# Engineering an antibody Fv against the RimM PRC barrel

The target was the PRC barrel domain of ribosome maturation factor RimM from Psychrobacter sp.

Target sequence: EDEYYWSDLVGLSVINKQDECLGTVKELFETGAHPIMKVVPSQDSIDDEPRMIPWHKQTVDVVDLAAGRMVVDWERDF

Starting Fv: VH: QVQLVQSGAEVKKPGASVKVSCKASGYSFAFAPIHWVRQAPGQGLEWMGYIYARYDDTKYNEKFKGKATMTSDTSASTAYMELSSLRSDDTAVYYCARPSGSSLALLYWGQGTTVTVSS VL: DIVMTQSPSTLSASVGDRVTITCKASQSISDLLAWYQQKPGKAPKLLISDATTLQSGVPSRFSGSGSGTEFTLTISSLQPDDFATYFCQQHATLPYTFGQGTKLEIK

In silico complex, binder last:
């Protein structure tokens, strides 16, 4: 039900709960109990910082493949 | 402003245990993992594992399973590593470290805790 | 486990020299490699993340290159402050592993 292929996640815009764009998912890594999304800066992102954001249901609130975006519980300075 | 401050040096006899602390400040403790890295005298660095408090996720290098136990106290912003059944070859400096958030590379390091095991 | 092999183990050089340290991974790690500098009695200091990204505050004479299995750290003009031990580290696959270190000494 909440199962996604990693290829479906690559390219999505990542928006936090403060409505800030953190970037675009470039790739995912397996590094522990949960995959890590490498989120890289995009044209619309708030800064030029890449981010390593866990792919975890406590972090990822909404995935909207049709809109090409996801919402995460992640602050810009984490 | 991110800072990791470790507990002081310890001298222990073989068979004892030791608990090293790593107090974090300048960030929200639960939202970044704390890694542990050891360095025996005159030797290189070895990754021991990490604890990621938000996800209750702890991973150990297989070499240290049964030897090391990693815990944390989020209300105190402190990570702990306990070493059990100490032997002379456990003598080392033990570091805690945290990634930068922009990569998985370890940017912030504690000052190190020297554990000496001598008979 | 991914084995990280550094060469050389010890390097003697003079101030002003161009210095290159190599790190080889036993399997592909993409660009998920970091370089650290360590001085006696001190914690390691991150120099370069993701193979090529220079950390803020690190002098521009340091540079990293490579991807896949072979990586280099270059110091373009060696300074007295650069005599230290250097470690590479992969963070692509658990357990994370370090190279054995390269000690850079004054000739």
């Amino acid at each position: 039900e909440d199962e996604y292929y990693w290829s479906d996640l690559v390219g999505l815009s990542v928006i936090n709960k403060q409505d800030e764009c953190l970037g675009t998912v470039k790739e995912l890594f397996e590094t522990g109990a949960h995959p890590i999304m490498k989120v890289v800066p995009s044209q619309d992102s708030i800064d030029d910082e890449p981010r390593m954001i866990p792919w975890h249901k406590q972090t990822v609130d909404v995935v909207d493949l049709a809109a090409g975006r996801m919402v995460v519980d992640w602050e810009r300075d984490f | 402003q991110v800072q990791l401050v470790q507990s002081g040096a310890e001298v222990k006899k073989p068979g004892a245990s030791v608990k090293v602390s790593c107090k974090a400040s300048g960030y929200s403790f639960a939202f970044a993992p704390i890694h542990w890295v050891r360095q025996a005298p005159g030797q290189g660095l070895e990754w021991m594992g990490y604890i990621y408090a938000r996800y209750d996720d702890t991973k150990y290098n297989e070499k240290f399973k049964g030897k090391a136990t990693m815990t944390s106290d989020t209300s105190a912003s402190t990570a702990y590593m306990e070493l059990s059944s100490l032997r002379s070859d456990d003598t080392a400096v033990y570091y805690c470290a945290r990634p930068s958030g922009s990569s998985l590379a370890l940017l912030y390091w504690g000052q190190g805790t020297t554990v000496t095991v001598s008979s | 486990d991914i084995v990280m092999t550094q060469s050389p183990s010890t390097l003697s050089a003079s101030v002003g020299d161009r210095v290159t340290i190599t790190c080889k991974a036993s399997q592909s790690i993409s660009d998920l490699l970091a370089w650290y500098q360590q001085k006696p009695g001190k914690a390691p200091k991150l120099l370069i993340s993701d193979a090529t990204t220079l950390q803020s505050g690190v002098p521009s004479r340091f540079s990293g290159s490579g991807s896949g299995t072979e990586f280099t750290l270059t110091i373009s003009s060696l300074q007295p402050d650069d005599f230290a031990t250097y470690f590479c580290q992969q963070h692509a696959t658990l357990p994370y592993t370090f190279g054995q270190g390269t000690k850079l000494e004054i000739k």

Every structure and binding outcome here was predicted by computer, and none was measured.

## The loops facing Met52, Phe29 and Pro54

Round 1 paired H:Gly101Leu with L:Leu32Tyr (H: and L: mark the heavy and light chains, each numbered sequentially; target residues have no prefix). The glycine had formed a backbone-to-backbone hydrogen bond with Met52, and the leucine had rested on Phe29. For this variant, predicted affinity declined from the starting design. H:Leu101 kept the bond and reached Phe78, and L:Tyr32 added a hydrogen bond to Glu27, but H:Ser102 stopped packing against Pro50 and L:Asp50 lost its salt bridge to Lys38. Fitting the larger residues may have cost more than their contacts returned.

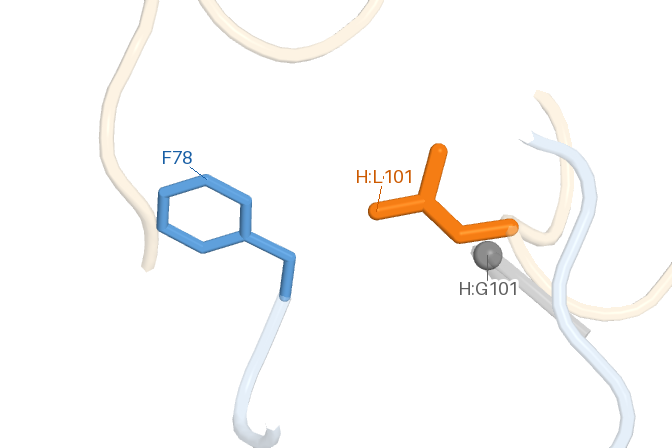
H:Gly101Leu beside Phe78, with the old residue in gray, the new one in orange and the target in blue. These views use one predicted model apiece and draw its polar contacts as dashes; some don't hold up in repeat predictions, and the text doesn't count them.

Round 2 combined H:Ser28Ala, L:Leu32Asn and L:Ala92Asn. The leucine had lain against Phe29, while the serine grazed Phe78 and the alanine Glu30 and Thr31. In the model, the variant behaved as a binder equivalent to the incumbent, still the starting design. L:Asn32 stayed on Phe29, L:Asn92 skimmed it and H:Ala28 made no lasting contact, suggesting fairly tolerant positions.

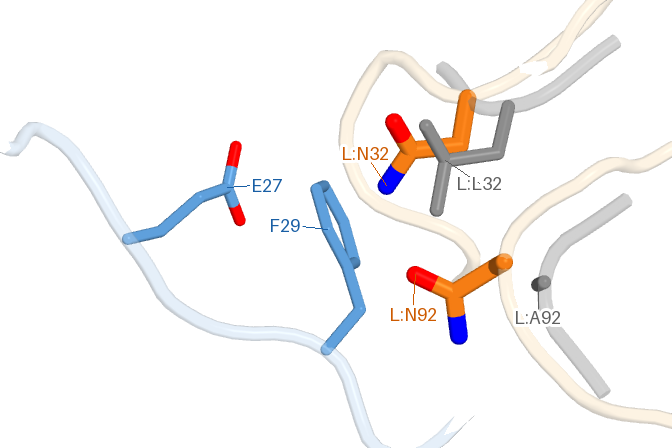
L:Leu32Asn and L:Ala92Asn with Glu27 and Phe29.

Round 3 tried H:Tyr55Trp, H:Asp57Val and L:Asp31Tyr. The tyrosine had covered Pro54 and His56 and hydrogen-bonded to Thr59; H:Asp57 had leaned on Ala33, and L:Asp31 had brushed Lys38. Where these swaps were made, computed affinity was preserved, and the incumbent stayed. H:Trp55 spread onto His34 and Gln58, and L:Tyr31 engaged Glu27 and Phe29. Losing the Thr59 bond, along with L:Leu94's packing against Thr31, perhaps offset those gains.

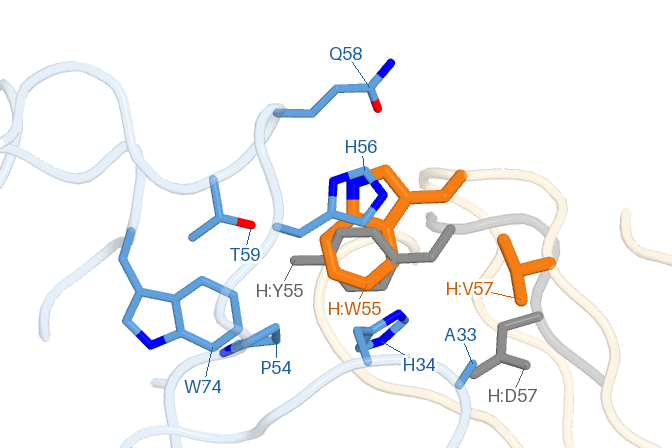
H:Tyr55Trp and H:Asp57Val among Ala33, His34, Pro54, His56, Gln58 and Thr59.

Round 4 brought H:Ser103Arg and L:Tyr96Gly, at residues only lightly touching Met52 and Thr31, respectively. Compared with the incumbent, this binder showed a large loss of predicted affinity. It could not be placed reliably on the target, so contacts offered no explanation. The arginine may have crowded the interface, or removing the tyrosine may have left neighboring loops unsupported.

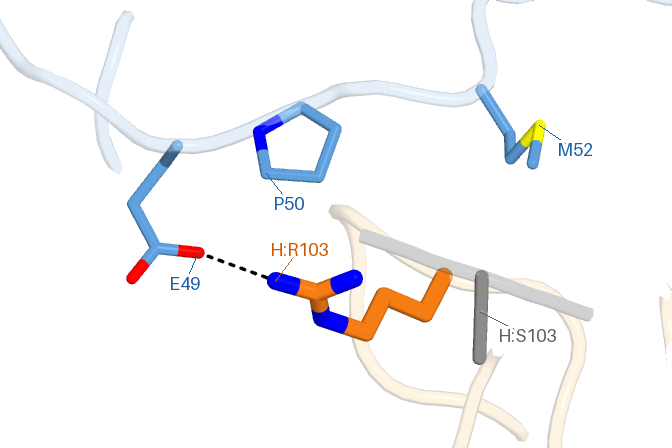
H:Ser103Arg near Glu49, Pro50 and Met52.

Round 5 revisited H:Tyr55Trp at the Pro54, His56 and Thr59 patch, adding H:Ser28Met and H:Phe31Met. The serine had grazed Phe78, and the phenylalanine had packed against it. In terms of binding, the swaps were predicted to make the Fv inferior to the incumbent. H:Met31 reached Trp74 as well as Phe78, but H:Trp55 again lacked the Thr59 bond, and H:Arg54 lost its Gln58 hydrogen bond and Asp73 salt bridge. Extra nonpolar contact apparently did not repay the combined polar losses.

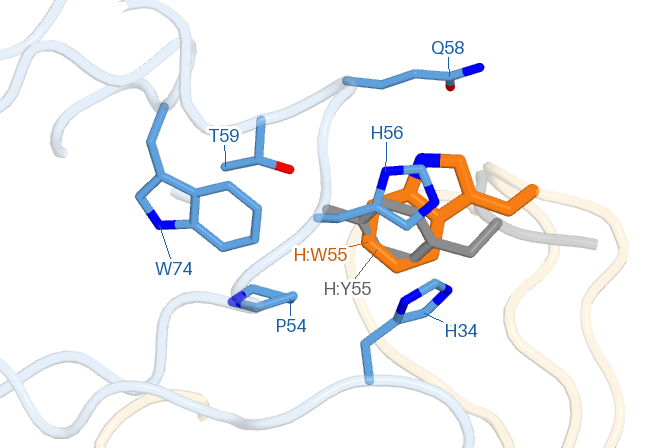
H:Tyr55Trp with His34, Pro54, His56, Gln58 and Thr59.

## CDR-H1 and CDR-H2 around Gln58 and Asp73

Round 6 joined H:Phe31Arg to H:Arg54Tyr. The phenylalanine had sat on Phe78, while the arginine had salt-bridged Asp73 and bonded to the backbones of Gln58 and Asp73. For this variant, modelled affinity improved, and it became the incumbent. H:Arg31 took over the Asp73 interactions while still lying against Phe78, and H:Tyr54 both packed against Gln58 and hydrogen-bonded to it. The swaps probably worked together: arginine's long stem and charged tip suited an aromatic ring next to an acid, freeing H:54 to engage Gln58.

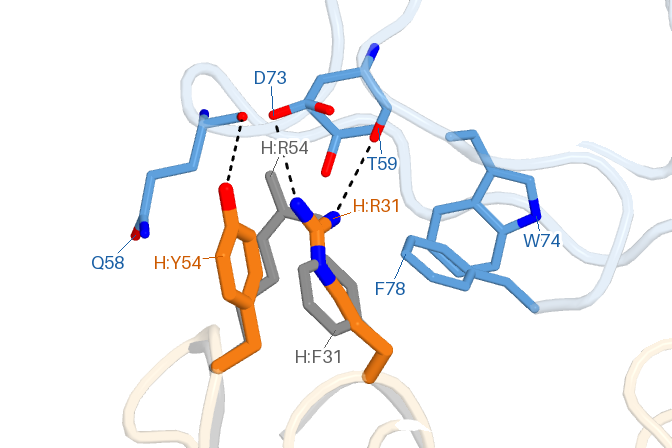
H:Arg54Tyr and H:Phe31Arg with Gln58, Asp73, Trp74 and Phe78.

Round 7 tested H:Tyr52Asn and H:Tyr55Gln. H:Tyr52 had just reached Pro54 and Trp74, whereas H:Tyr55 had covered Pro54, His56 and Thr59, bonding to the threonine. The variant behaved as a severely compromised binder in the prediction, with no dependable bound structure. Smaller polar side chains likely could not replace the rings' broad surfaces.

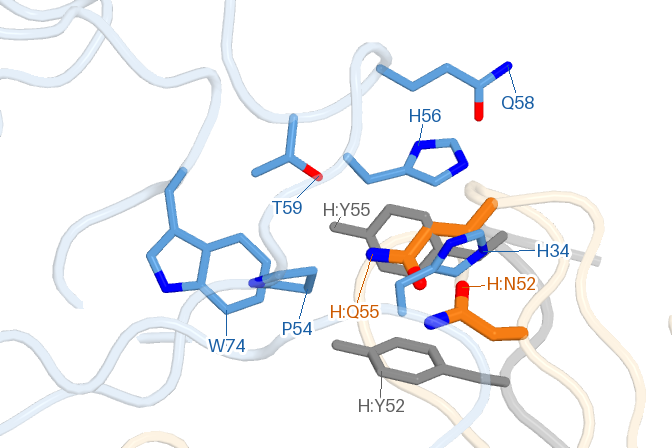
H:Tyr55Gln and H:Tyr52Asn near Pro54, His56, Thr59 and Trp74.

Round 8 made the reversion H:Tyr54Arg alongside L:Leu32His and L:Ala92Tyr. The outgoing residues had, respectively, held Gln58, rested on Phe29 and brushed Glu30 and Thr31. With these swaps, predicted affinity slipped. Both new light-chain rings met Phe29. H:Arg54 regained Asp73, but H:Arg31 lost its bond to that residue's backbone, so the arginines may have competed for one acid.

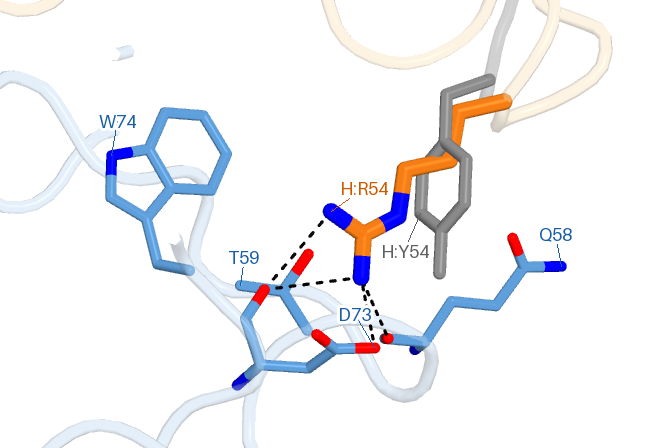
H:Tyr54Arg with Gln58, Thr59, Asp73 and Trp74.

## CDR-H3 and the light-chain edge

Round 9 introduced H:Ser102Asn and H:Ser103Phe, where the first serine had packed against Pro50 and the second had skimmed Met52. Relative to the incumbent, the binder showed essentially no change in computed affinity, and neither swap was kept. Both new residues contacted Pro50, the asparagine also bonding to its backbone. H:Leu104 and L:Leu94 stopped packing against Thr31, however, so contact seemed mostly to have been redistributed.

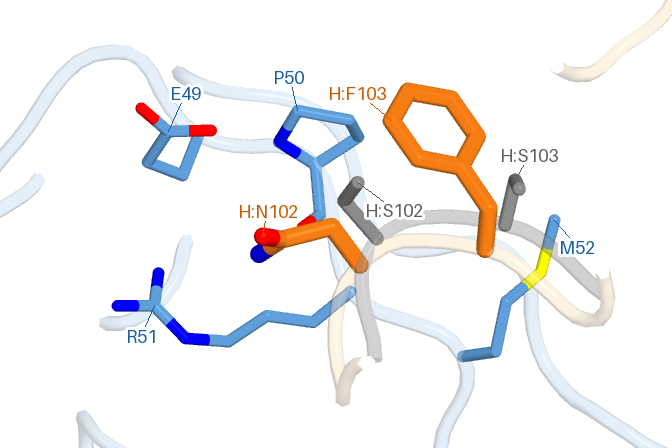
H:Ser102Asn and H:Ser103Phe along Glu49, Pro50, Arg51 and Met52.

Round 10 combined H:Gly101Glu, L:Asp31Glu and L:Leu32Gln. The glycine had paired with the Met52 backbone, the aspartate had sat near the like-charged Glu27, and the leucine had touched Phe29. For target binding, the model rated this Fv inferior to the incumbent. L:Gln32 retained Phe29, but H:Glu101 lost the backbone bond and H:Tyr54 let go of Gln58. A side chain at H:101 may have disturbed how the heavy chain was seated.

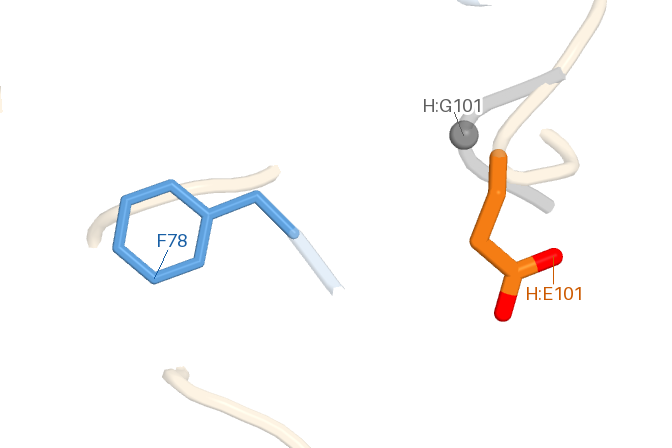
H:Gly101Glu beside Phe78.

Round 11 tried H:Asp57Glu, L:Leu32Arg and L:Ala92Tyr. The aspartate had lain on Ala33 and the leucine on Phe29, with the alanine at the fringe of Glu30 and Thr31. Where these swaps were made, predicted affinity climbed slightly, and all three were carried forward. L:Arg32 kept Phe29 and added a salt bridge to Glu27, the longer H:Glu57 hydrogen-bonded to His34, and L:Tyr92 remained peripheral. H:Tyr54 also gained a bond to Asp73. Arginine plausibly suited another aromatic and acidic pair, though its contribution was not isolated.

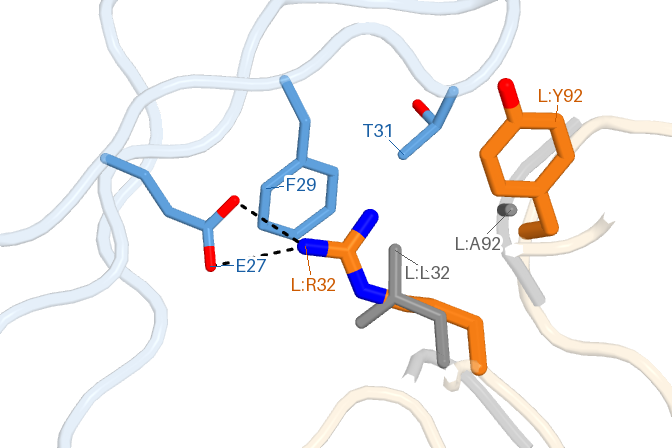
L:Leu32Arg and L:Ala92Tyr with Glu27, Phe29 and Thr31.

## CDR-H1 beside Phe78

Round 12 paired H:Ser28Pro with H:Ile34Met. The serine by then rested on Phe78, while the isoleucine had no persistent target contact. The variant behaved as an improved binder in the model and became the incumbent. H:Pro28 stayed on Phe78, H:Met34 stayed off the target, and H:Tyr55 gained packing against His34. The contacts explained little; proline may have stiffened the loop, or methionine adjusted the packing beneath it.

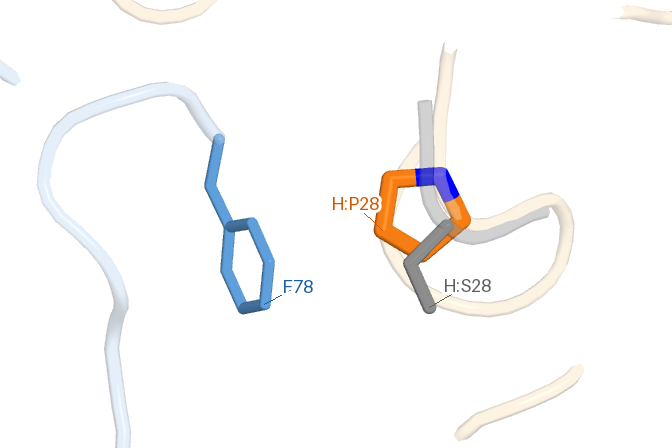
H:Ser28Pro next to Phe78.

Round 13 brought H:Arg31Asp, H:Ser103Val and L:Leu94Tyr. The arginine had held Asp73 and Phe78, the serine had grazed Met52, and the leucine had shared a backbone hydrogen bond with Thr31. Against the incumbent, this binder showed a steep loss of expected affinity. No trustworthy complex emerged. Repulsion between H:Asp31 and Asp73 was a reasonable suspect, although the other swaps could have contributed.

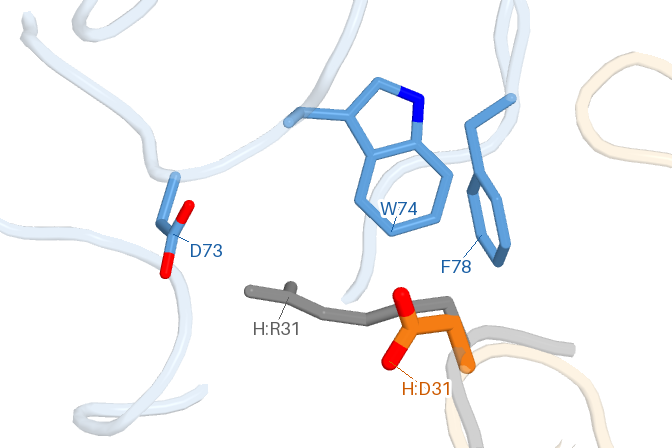
H:Arg31Asp with Asp73, Trp74 and Phe78.

Round 14 restored starting residues through H:Pro28Ser, H:Arg31Phe and L:Arg32Leu. The proline had touched Phe78, and the arginines had salt-bridged Asp73 and Glu27, respectively. In binding terms, the reversions were predicted to leave the Fv far inferior to the incumbent. H:Phe31 and L:Leu32 still packed against Phe78 and Phe29, but the salt bridges were gone and H:Ser28 hardly reached Phe78. With tyrosine at H:54, Asp73 was left without a charged partner, which probably mattered.

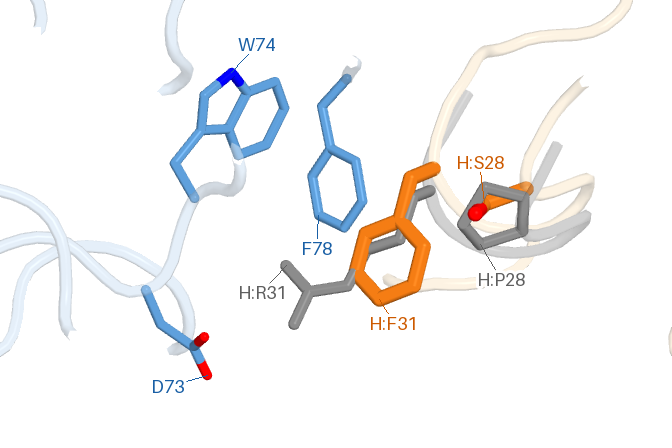
H:Arg31Phe and H:Pro28Ser near Asp73, Trp74 and Phe78.

## The Pro54 patch and the Met52 strand

Round 15 tested H:Tyr52Trp and H:Tyr55Thr. H:Tyr52 had brushed Pro54 and Trp74, while H:Tyr55 had spanned His34, Pro54, His56 and Gln58 and bonded to Thr59. For this variant, computed affinity declined sharply. H:Trp52 packed against His34, Pro54 and Trp74, but H:Thr55 retained only His56, and H:Arg31 and H:Tyr54 each lost some hydrogen bonding. A bigger ring next door apparently could not stand in for the one at H:55.

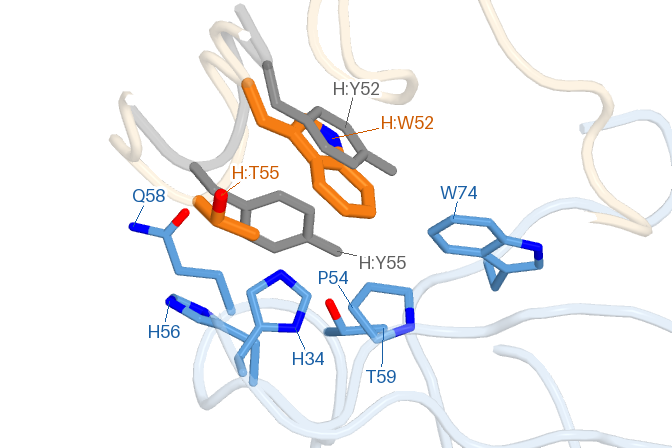
H:Tyr55Thr and H:Tyr52Trp among His34, Pro54, His56, Thr59 and Trp74.

Round 16 combined H:Tyr52Gln with H:Gly101Gln, replacing the ring bordering Pro54 and Trp74 and the glycine bonded to Met52. The variant was predicted to be a badly compromised binder. H:Gln101 kept the backbone bond and reached Phe78, but H:Gln52 had no stable contact and H:Tyr55 lost His34. H:Tyr52 may have braced its loop, and H:101 may have needed glycine's small size or flexibility; these effects could not be separated.

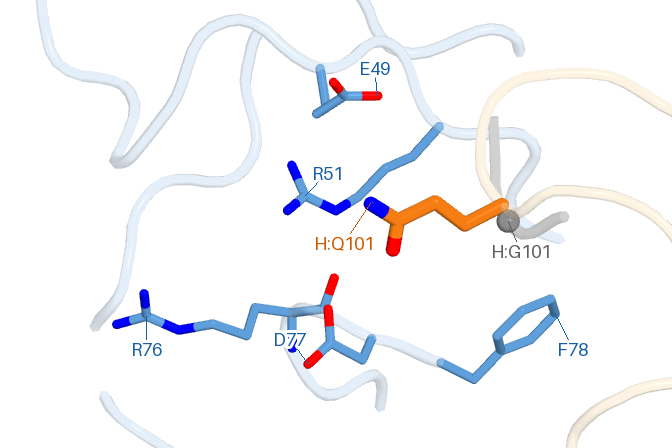
H:Gly101Gln with Glu49, Arg51, Arg76, Asp77 and Phe78.

## The whole interface

The best design came from round 12 and was predicted to bind far better than the start. It carried H:Ser28Pro, H:Phe31Arg, H:Ile34Met, H:Arg54Tyr, H:Asp57Glu, L:Leu32Arg and L:Ala92Tyr.

Final Fv: VH: QVQLVQSGAEVKKPGASVKVSCKASGYPFARAPMHWVRQAPGQGLEWMGYIYAYYDETKYNEKFKGKATMTSDTSASTAYMELSSLRSDDTAVYYCARPSGSSLALLYWGQGTTVTVSS VL: DIVMTQSPSTLSASVGDRVTITCKASQSISDRLAWYQQKPGKAPKLLISDATTLQSGVPSRFSGSGSGTEFTLTISSLQPDDFATYFCQQHYTLPYTFGQGTKLEIK

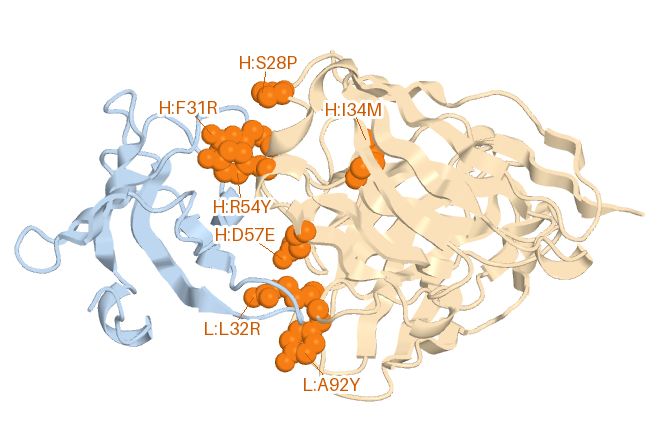
The final complex, with the target pale blue, the binder pale orange and side chains that differ from the start as orange spheres.

The predictions favored arginine where the target set an acid beside an aromatic ring: H:31 for Asp73 and Phe78, and, more tentatively, L:32 for Glu27 and Phe29. They favored tyrosines in CDR-H2, with H:54 on Gln58, H:55 covering Pro54 and His56 while bonding to Thr59, and H:52 as likely support. Glycine suited H:101 against the Met52 backbone, with H:Ser102 on Pro50 and the nonpolar H:Leu104 on Phe29 and Met52, while CDR-L3 hydrogen-bonded to the Thr31 backbone. H:Pro28, H:Met34 and H:Glu57 belonged to favored combinations, but no swap was tested alone.

The predictions disfavored designs that gave H:101 a side chain, replaced H:Tyr52, shrank H:Tyr55, put an acid at H:31, or paired arginine at H:103 with glycine at L:96. Asp73 appeared best served by one arginine, as designs offering it two or none fared worse. Added contact alone, as with tryptophan at H:55 or phenylalanine at H:103, came with no predicted gain.